The target is the thiamine biosynthesis protein ThiS from Saprospira grandis, possibly a single domain of it: MLQDSHTYAIKEPPKLLSSMPNAIQIFLNGQAMSCPQNYSLFQLLQQLKKENEGGLALALNQEVIPKALWANTFLKNQDQVLLITATQGG

The starting design is a minibinder of 87 residues: NSMEEAMNKPLSEETARKQASTMLKIFKYFMREEKVDKNPEVIEIYEKLRKDLIKELKSGRPVTLRKLIKIYHKYFKKYEKEVKKLQ

In silico complex, binder last:
């Protein structure tokens, strides 16, 4: 109980949902799509249900992004993402 | 023009060329060939690969790593035979 008064200046961020500001537009393989601001390449793969798929390659604005960097590479409005998958069926 | 056609527009030549260049960068990275050999035959193989890739992209179908590898092997197999004959 007693800790509540000490956290008043920092409530739980109202809406960590507020880490979901206005959507941005990116281009995935040439097709426009919306995603949240501050989305990472890894989060984009999660949205596409491909985060556990092997043999994927990503480029962002014509630069290859190694897998180790996907979770820490963040999308901006009008970013060009190129995703190459290993297979057609999954 | 229909709404379906508008939604499924084939890539323009300019867009296909840009995507092909990026896909080749990805492919070279994947194959650990980030620097093209100065051998004119290897350069020609990548130029043929680029032309096939642009054609595929303009058809509007996604290109996968399997497809890139298949196209690459089509041209590289010929090169491998020639290199092996010299060794």
């Amino acid at each position: 109980m007693l800790q509540d008064s000490h956290t008043y200046a920092i409530k739980e961020p109202p809406k960590l949902l507020s880490s979901m500001p206005n959507a941005i537009q990116i281009f995935l393989n040439g097709q426009a799509m919306s995603c949240p601001q501050n989305y990472s390449l890894f989060q984009l793969l999660q949205q596409l249900k491909k985060e556990n798929e092997g043999g994927l390659a990503l480029a962002l604005n014509q630069e290859v992004i190694p897998k180790a960097l996907w979770a820490n590479t963040f999308l901006k409005n009008q970013d060009q993402v190129l995703l190459i998958t290993a297979t057609q069926g999954g | 023009n229909s709404m379906e056609e508008a939604m499924n527009k084939p890539l323009s030549e300019e867009t296909a060329r840009k995507q092909a260049s990026t896909m080749l960068k990805i492919f070279k990275y994947f194959m650990r060939e980030e620097k093209v050999d100065k051998n004119p035959e290897v350069i020609e193989i990548y130029e043929k690969l680029r032309k096939d890739l642009i054609k595929e992209l303009k058809s509007g179908r996604p290109v996968t790593l399997r497809k890139l590898i298949k196209i690459y092997h089509k041209y590289f197999k010929k090169y491998e035979k020639e290199v092996k004959k010299l060794q």

The site on the target includes the strand residues L28, Q31, A57, A59, L82 and I84, which are mostly hydrophobic, and the loop residues N29, G30, Q62, E63, V64, P66, T85, A86 and T87, which mix polar and nonpolar groups. Nothing here was measured: every structure and every effect is a prediction.

Each step mutates the binder and is compared with the working design, the best one so far. At first that is the starting design, which cannot be placed on the target with confidence.

Step 1. What do T22Y in helix 2 and L65I in helix 4 do together?

Result: Predicted affinity falls. One mutation adds a large aromatic ring and the other moves a branch closer to the backbone. Neither design has a reliable placement, so contacts cannot explain the loss.

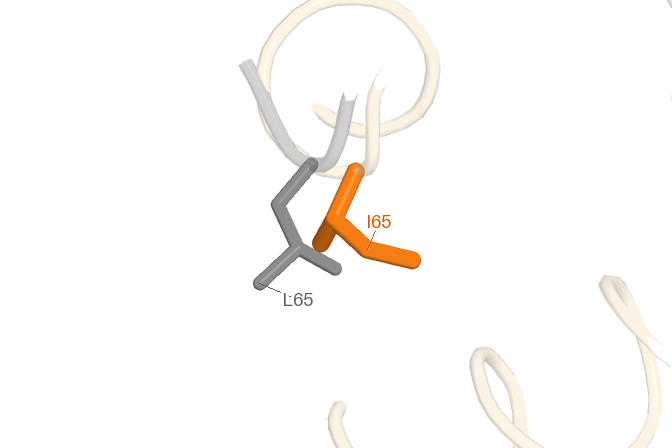
L65I, with the old binder overlaid on the new pose and no target residue near enough to draw; in the close-ups, old side chains are gray, new ones orange and target residues blue. Throughout, dashed lines are the polar contacts of just the one model drawn; the text goes by what most predictions agree on, which may be fewer bonds.

Step 2. How does the binder respond to M23I in helix 2?

Result: Computed binding stays about level. Flexible methionine becomes a stiffer, branched hydrophobic residue, and the binder's position remains uncertain.

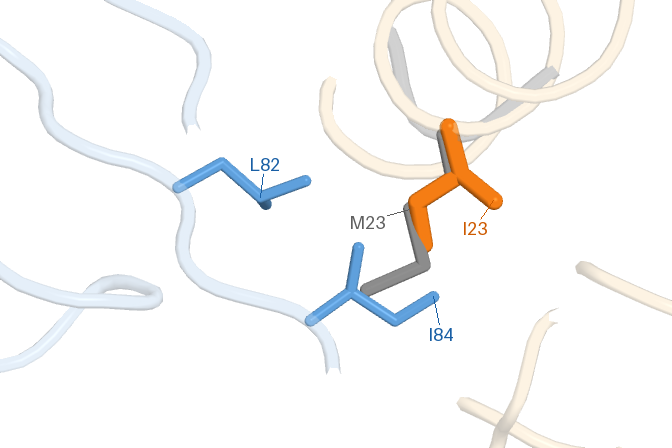
M23I with target residues L82 and I84.

Step 3. What happens with M23Y and K25I, both in helix 2?

Result: Predicted affinity hardly moves. The pair adds a ring and removes a positive charge, without settling the binder on the target.

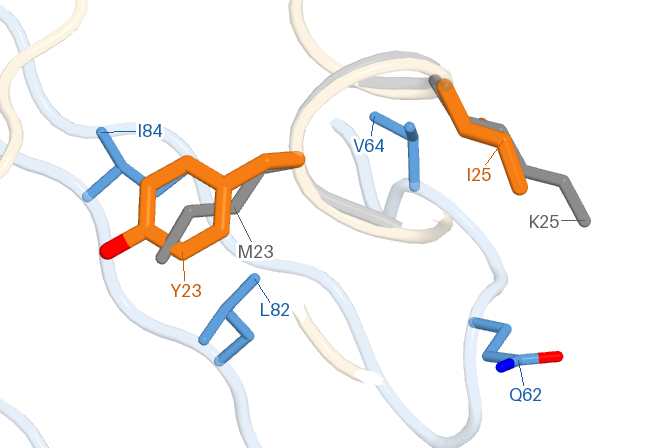
M23Y and K25I with target residues Q62, V64, L82 and I84.

Step 4. What is the effect of T64S, in the loop before helix 4?

Result: The mutation is expected to leave affinity much as it is. Serine keeps threonine's hydroxyl and lacks its methyl group, and the pose is still unresolved.

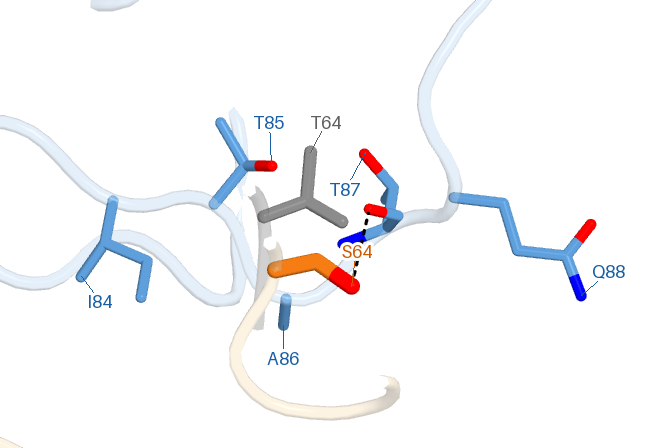
T64S with target residues I84, T85, A86, T87 and Q88.

Step 5. How does L68V in helix 4 fare?

Result: Computed binding is essentially unchanged. The side chain shortens but stays hydrophobic, and no dependable interface appears.

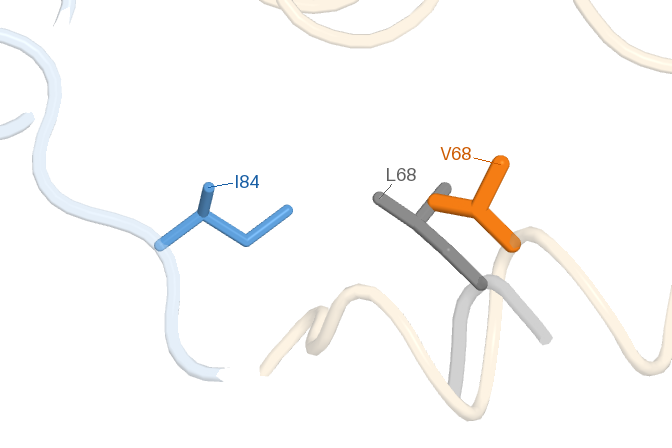
L68V with target residue I84.

Step 6. What comes of pairing K25T in helix 2 with L65I in helix 4?

Result: Computed binding goes down. Both mutations bring residues that branch next to the backbone, which helices tend to tolerate less well. L65I has now appeared in two losing pairs, but it has not been tested alone, and the uncertain poses offer no explanation.

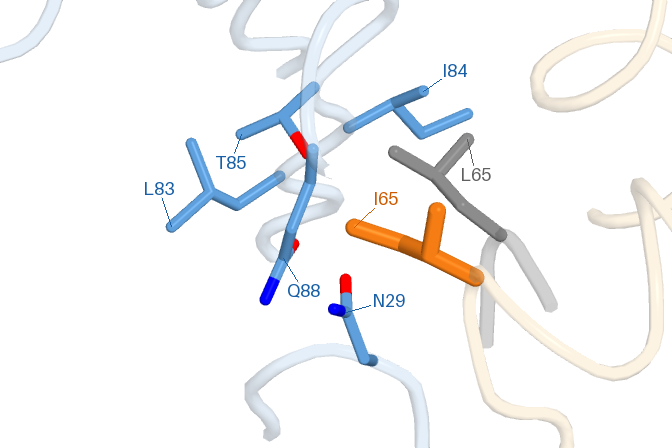
L65I, with the old binder overlaid on the new pose, and target residues N29, L83, I84, T85 and Q88.

Step 7. What does I26F do in helix 2?

Result: Predicted affinity holds roughly steady. Phenylalanine offers a larger, flatter hydrophobic surface, but with the binder still unplaced, this says little about the fit.

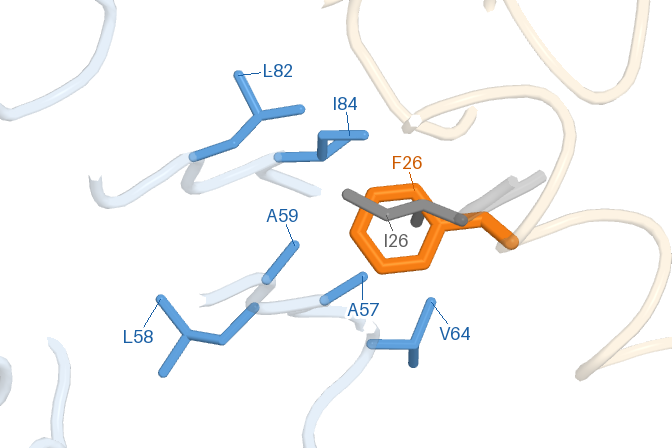
I26F with target residues A57, L58, A59, V64, L82 and I84.

Step 8. How do Q19K and Y29D, both in helix 2, affect the design?

Result: The pair is expected to reduce affinity. It introduces opposite charges and removes an aromatic ring. There are no trustworthy contacts, before or after, to show which change matters.

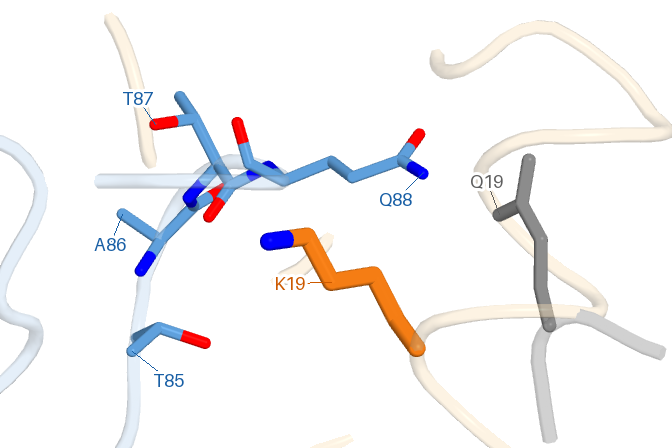
Q19K, with the old binder overlaid on the new pose, and target residues T85, A86, T87 and Q88.

Step 9. What follows from I26T in helix 2 together with L65K in helix 4?

Result: Predicted affinity falls. Both positions trade a hydrophobic side chain for a polar or charged one. Losing nonpolar surface may be the cause, though both poses are too doubtful to confirm it.

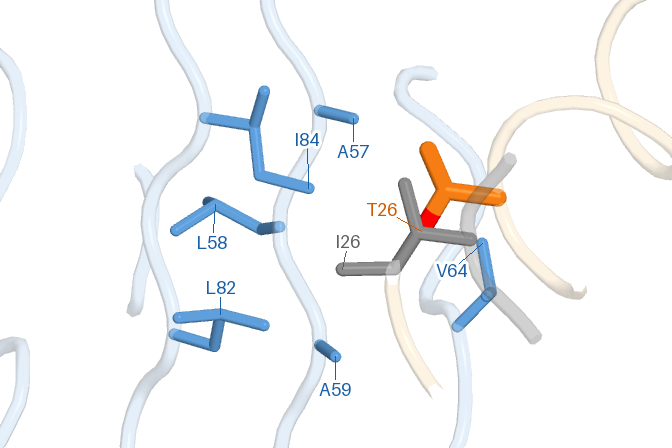
I26T with target residues A57, L58, A59, V64, L82 and I84.

Step 10. What is the effect of M23G in helix 2?

Result: Computed binding barely shifts. Glycine removes the side chain altogether, yet the binder, still without a clear position, fares much as it does with methionine, isoleucine or tyrosine here.

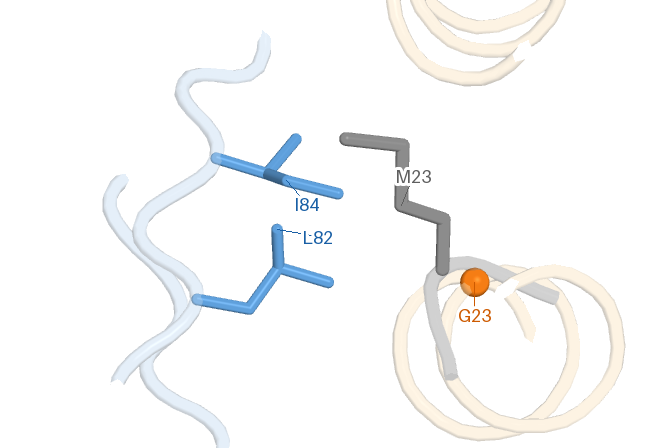
M23G with target residues L82 and I84.

Step 11. How does the binder respond to R66I in helix 4?

Result: Predicted affinity stays about the same. A long, charged side chain becomes a compact hydrophobic one, and the placement remains in doubt. The working design is still the starting sequence.

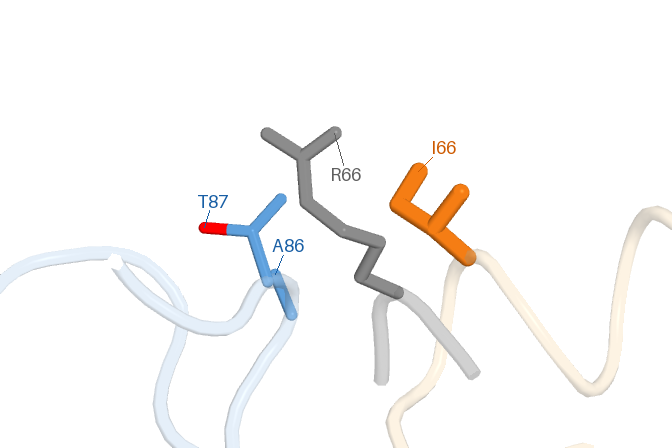
R66I with target residues A86 and T87.

Step 12. What does T64L do in the loop before helix 4?

Result: Computed binding goes up sharply, and T64L is carried forward. The binder now has a credible pose, although its L64 makes no consistent contact with the target, so the residue's own contacts do not explain the gain. Since serine here changed little, one inference is that a larger nonpolar side chain helps arrange the loop and the neighboring helix.

In the new working design, binder I26 rests against target A57, V64 and I84, and binder L65 against target N29 and L82. Binder K25 forms a salt bridge with target E63 and a hydrogen bond to the backbone of target Q62.

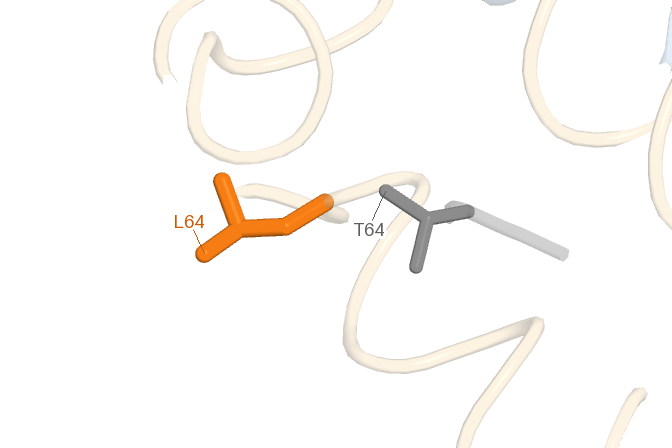
T64L, with the old binder overlaid on the new pose and no target residue near enough to draw.

Step 13. How does I26V in helix 2 fare?

Result: Predicted affinity falls steeply. Valine, one carbon shorter, still meets target V64 and I84 but no longer reaches A57. Elsewhere, binder H73 loses its contact with target T87. A small residue like A57 leaves room for a partner to fill, so the loss probably reflects looser hydrophobic packing. The mild response to I26F came before there was a settled interface to disturb.

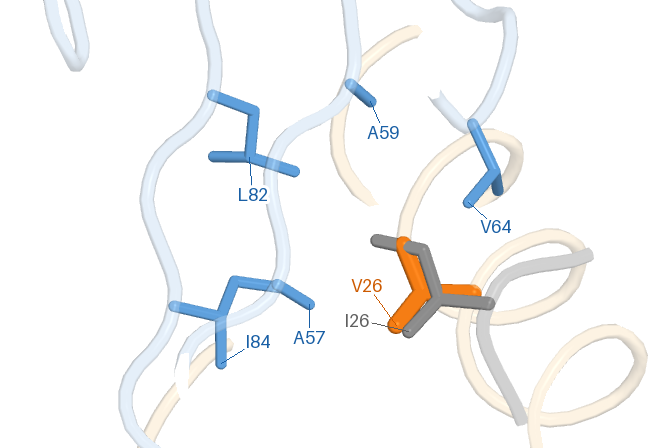
I26V with target residues A57, A59, V64, L82 and I84.

Step 14. What happens with S2P in helix 1 and K18Q in helix 2?

Result: Computed binding is about unchanged, and neither mutation is kept. Proline lies against target Q31 as serine did, while glutamine only grazes target Q62, which lysine contacted more fully. Binder H73 again parts from target T87, which suggests that this contact alone does not account for the drop in step 13.

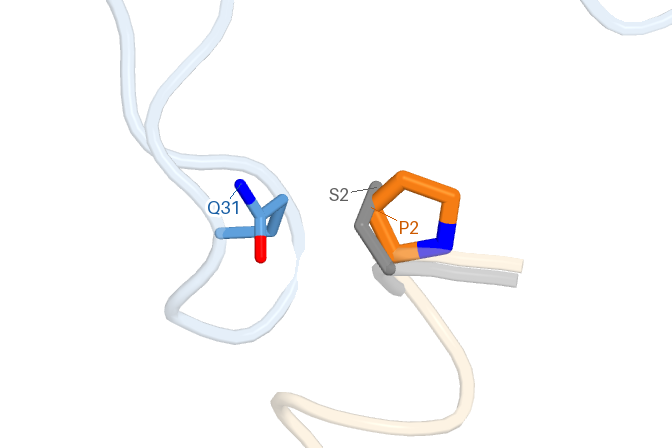
S2P with target residue Q31.

Step 15. What do Q19L and K25R, both in helix 2, do together?

Result: They are expected to reduce affinity greatly, and the pose becomes unreliable again. Beforehand, binder Q19 only brushes target L82, while binder K25 bonds to target E63 and the Q62 backbone. Arginine keeps the charge, but its broader tip may not suit that geometry. Leucine at 19 could also be responsible, since the two are not tested separately.

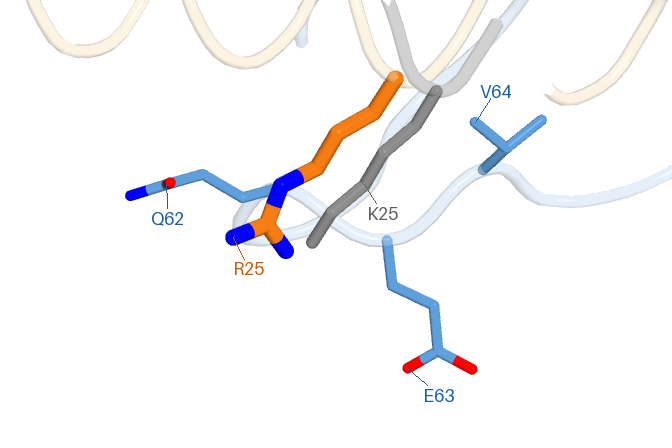
K25R with target residues Q62, E63 and V64.

Step 16. What comes of I26M in helix 2 with L65W in helix 4?

Result: Computed binding goes down by a wide margin. Methionine keeps isoleucine's partners and adds target L58, A59 and L82, while tryptophan keeps target N29 and L82 and adds I84. Binder Q19 and I69 gain packing against target L82 and I84 respectively, but binder M3 loses target L28.

Touching more of the target need not mean fitting it better. The longer and bulkier side chains may crowd the interface and displace helix 1, though neither mutation can be singled out.

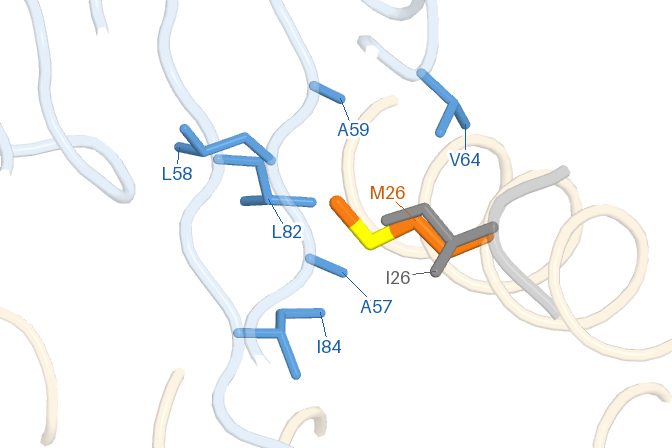
I26M with target residues A57, L58, A59, V64, L82 and I84.

Step 17. What is the effect of S2P in helix 1 with M23I in helix 2?

Result: Predicted affinity rises, and both mutations join the working design. The contacts do not explain why: proline touches target Q31 more lightly than serine did, and isoleucine only skims target L82 and I84, where methionine sat against I84. Proline often suits the start of a helix, and isoleucine is less flexible than methionine, so the pair may steady the binder. Each appeared earlier in a neutral step, in a different context, and neither can take the credit alone.

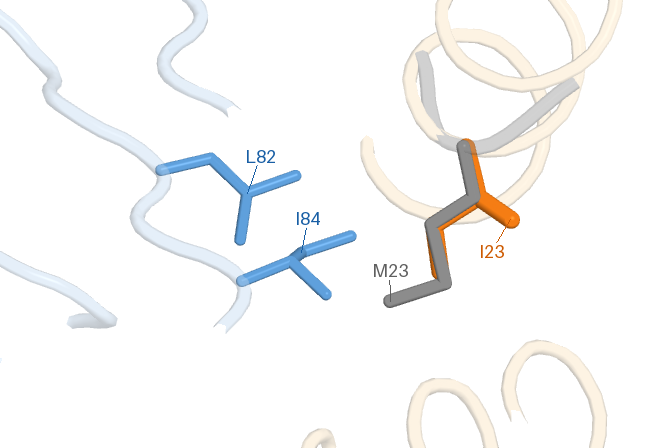
M23I with target residues L82 and I84.

The best design overall carries S2P, M23I and T64L. Its computed binding is far stronger than that of the starting design, and its interface is predicted with confidence.

Its sequence is: NPMEEAMNKPLSEETARKQASTILKIFKYFMREEKVDKNPEVIEIYEKLRKDLIKELKSGRPVLLRKLIKIYHKYFKKYEKEVKKLQ

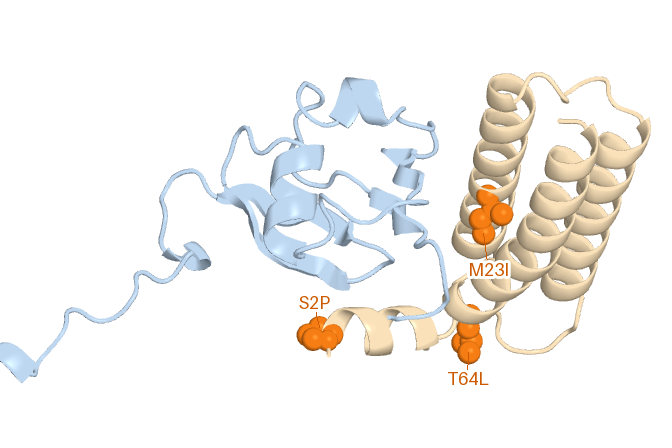
The whole final complex, with the target pale blue, the binder pale orange and the side chains that differ from the start shown as orange spheres.

For this target, the predictions favor a close hydrophobic fit over A57, L82 and I84. Binder I26 covers target A57 and I84, with binder F30 also on A57 and binder I69 and Y72 on I84. Binder T22 meets target Q62 and L82, and binder L65 meets target N29 and L82. Medium-sized aliphatic side chains look best at 26 and 65: valine at 26 is costly, and every replacement of L65 fares worse, though always as part of a pair.

Around that patch, the predictions favor lysine at binder position 25, which pairs with target E63 and hydrogen-bonds to the Q62 backbone, while binder K18 also lies against Q62. The aromatic binder Y29 covers target V64 and P66, and binder H73 hydrogen-bonds to the backbone of target T85 and rests on T87. From helix 1, the nonpolar M3, A6 and M7 meet target L28, Q31 and N29 respectively.

The predictions also favor leucine at binder position 64, which brings the large gain without a steady target contact, and proline at 2 together with isoleucine at 23. They argue against shortening I26, making 26 and 65 both polar or both longer, and combining changes at 19 with the loss of K25 or Y29.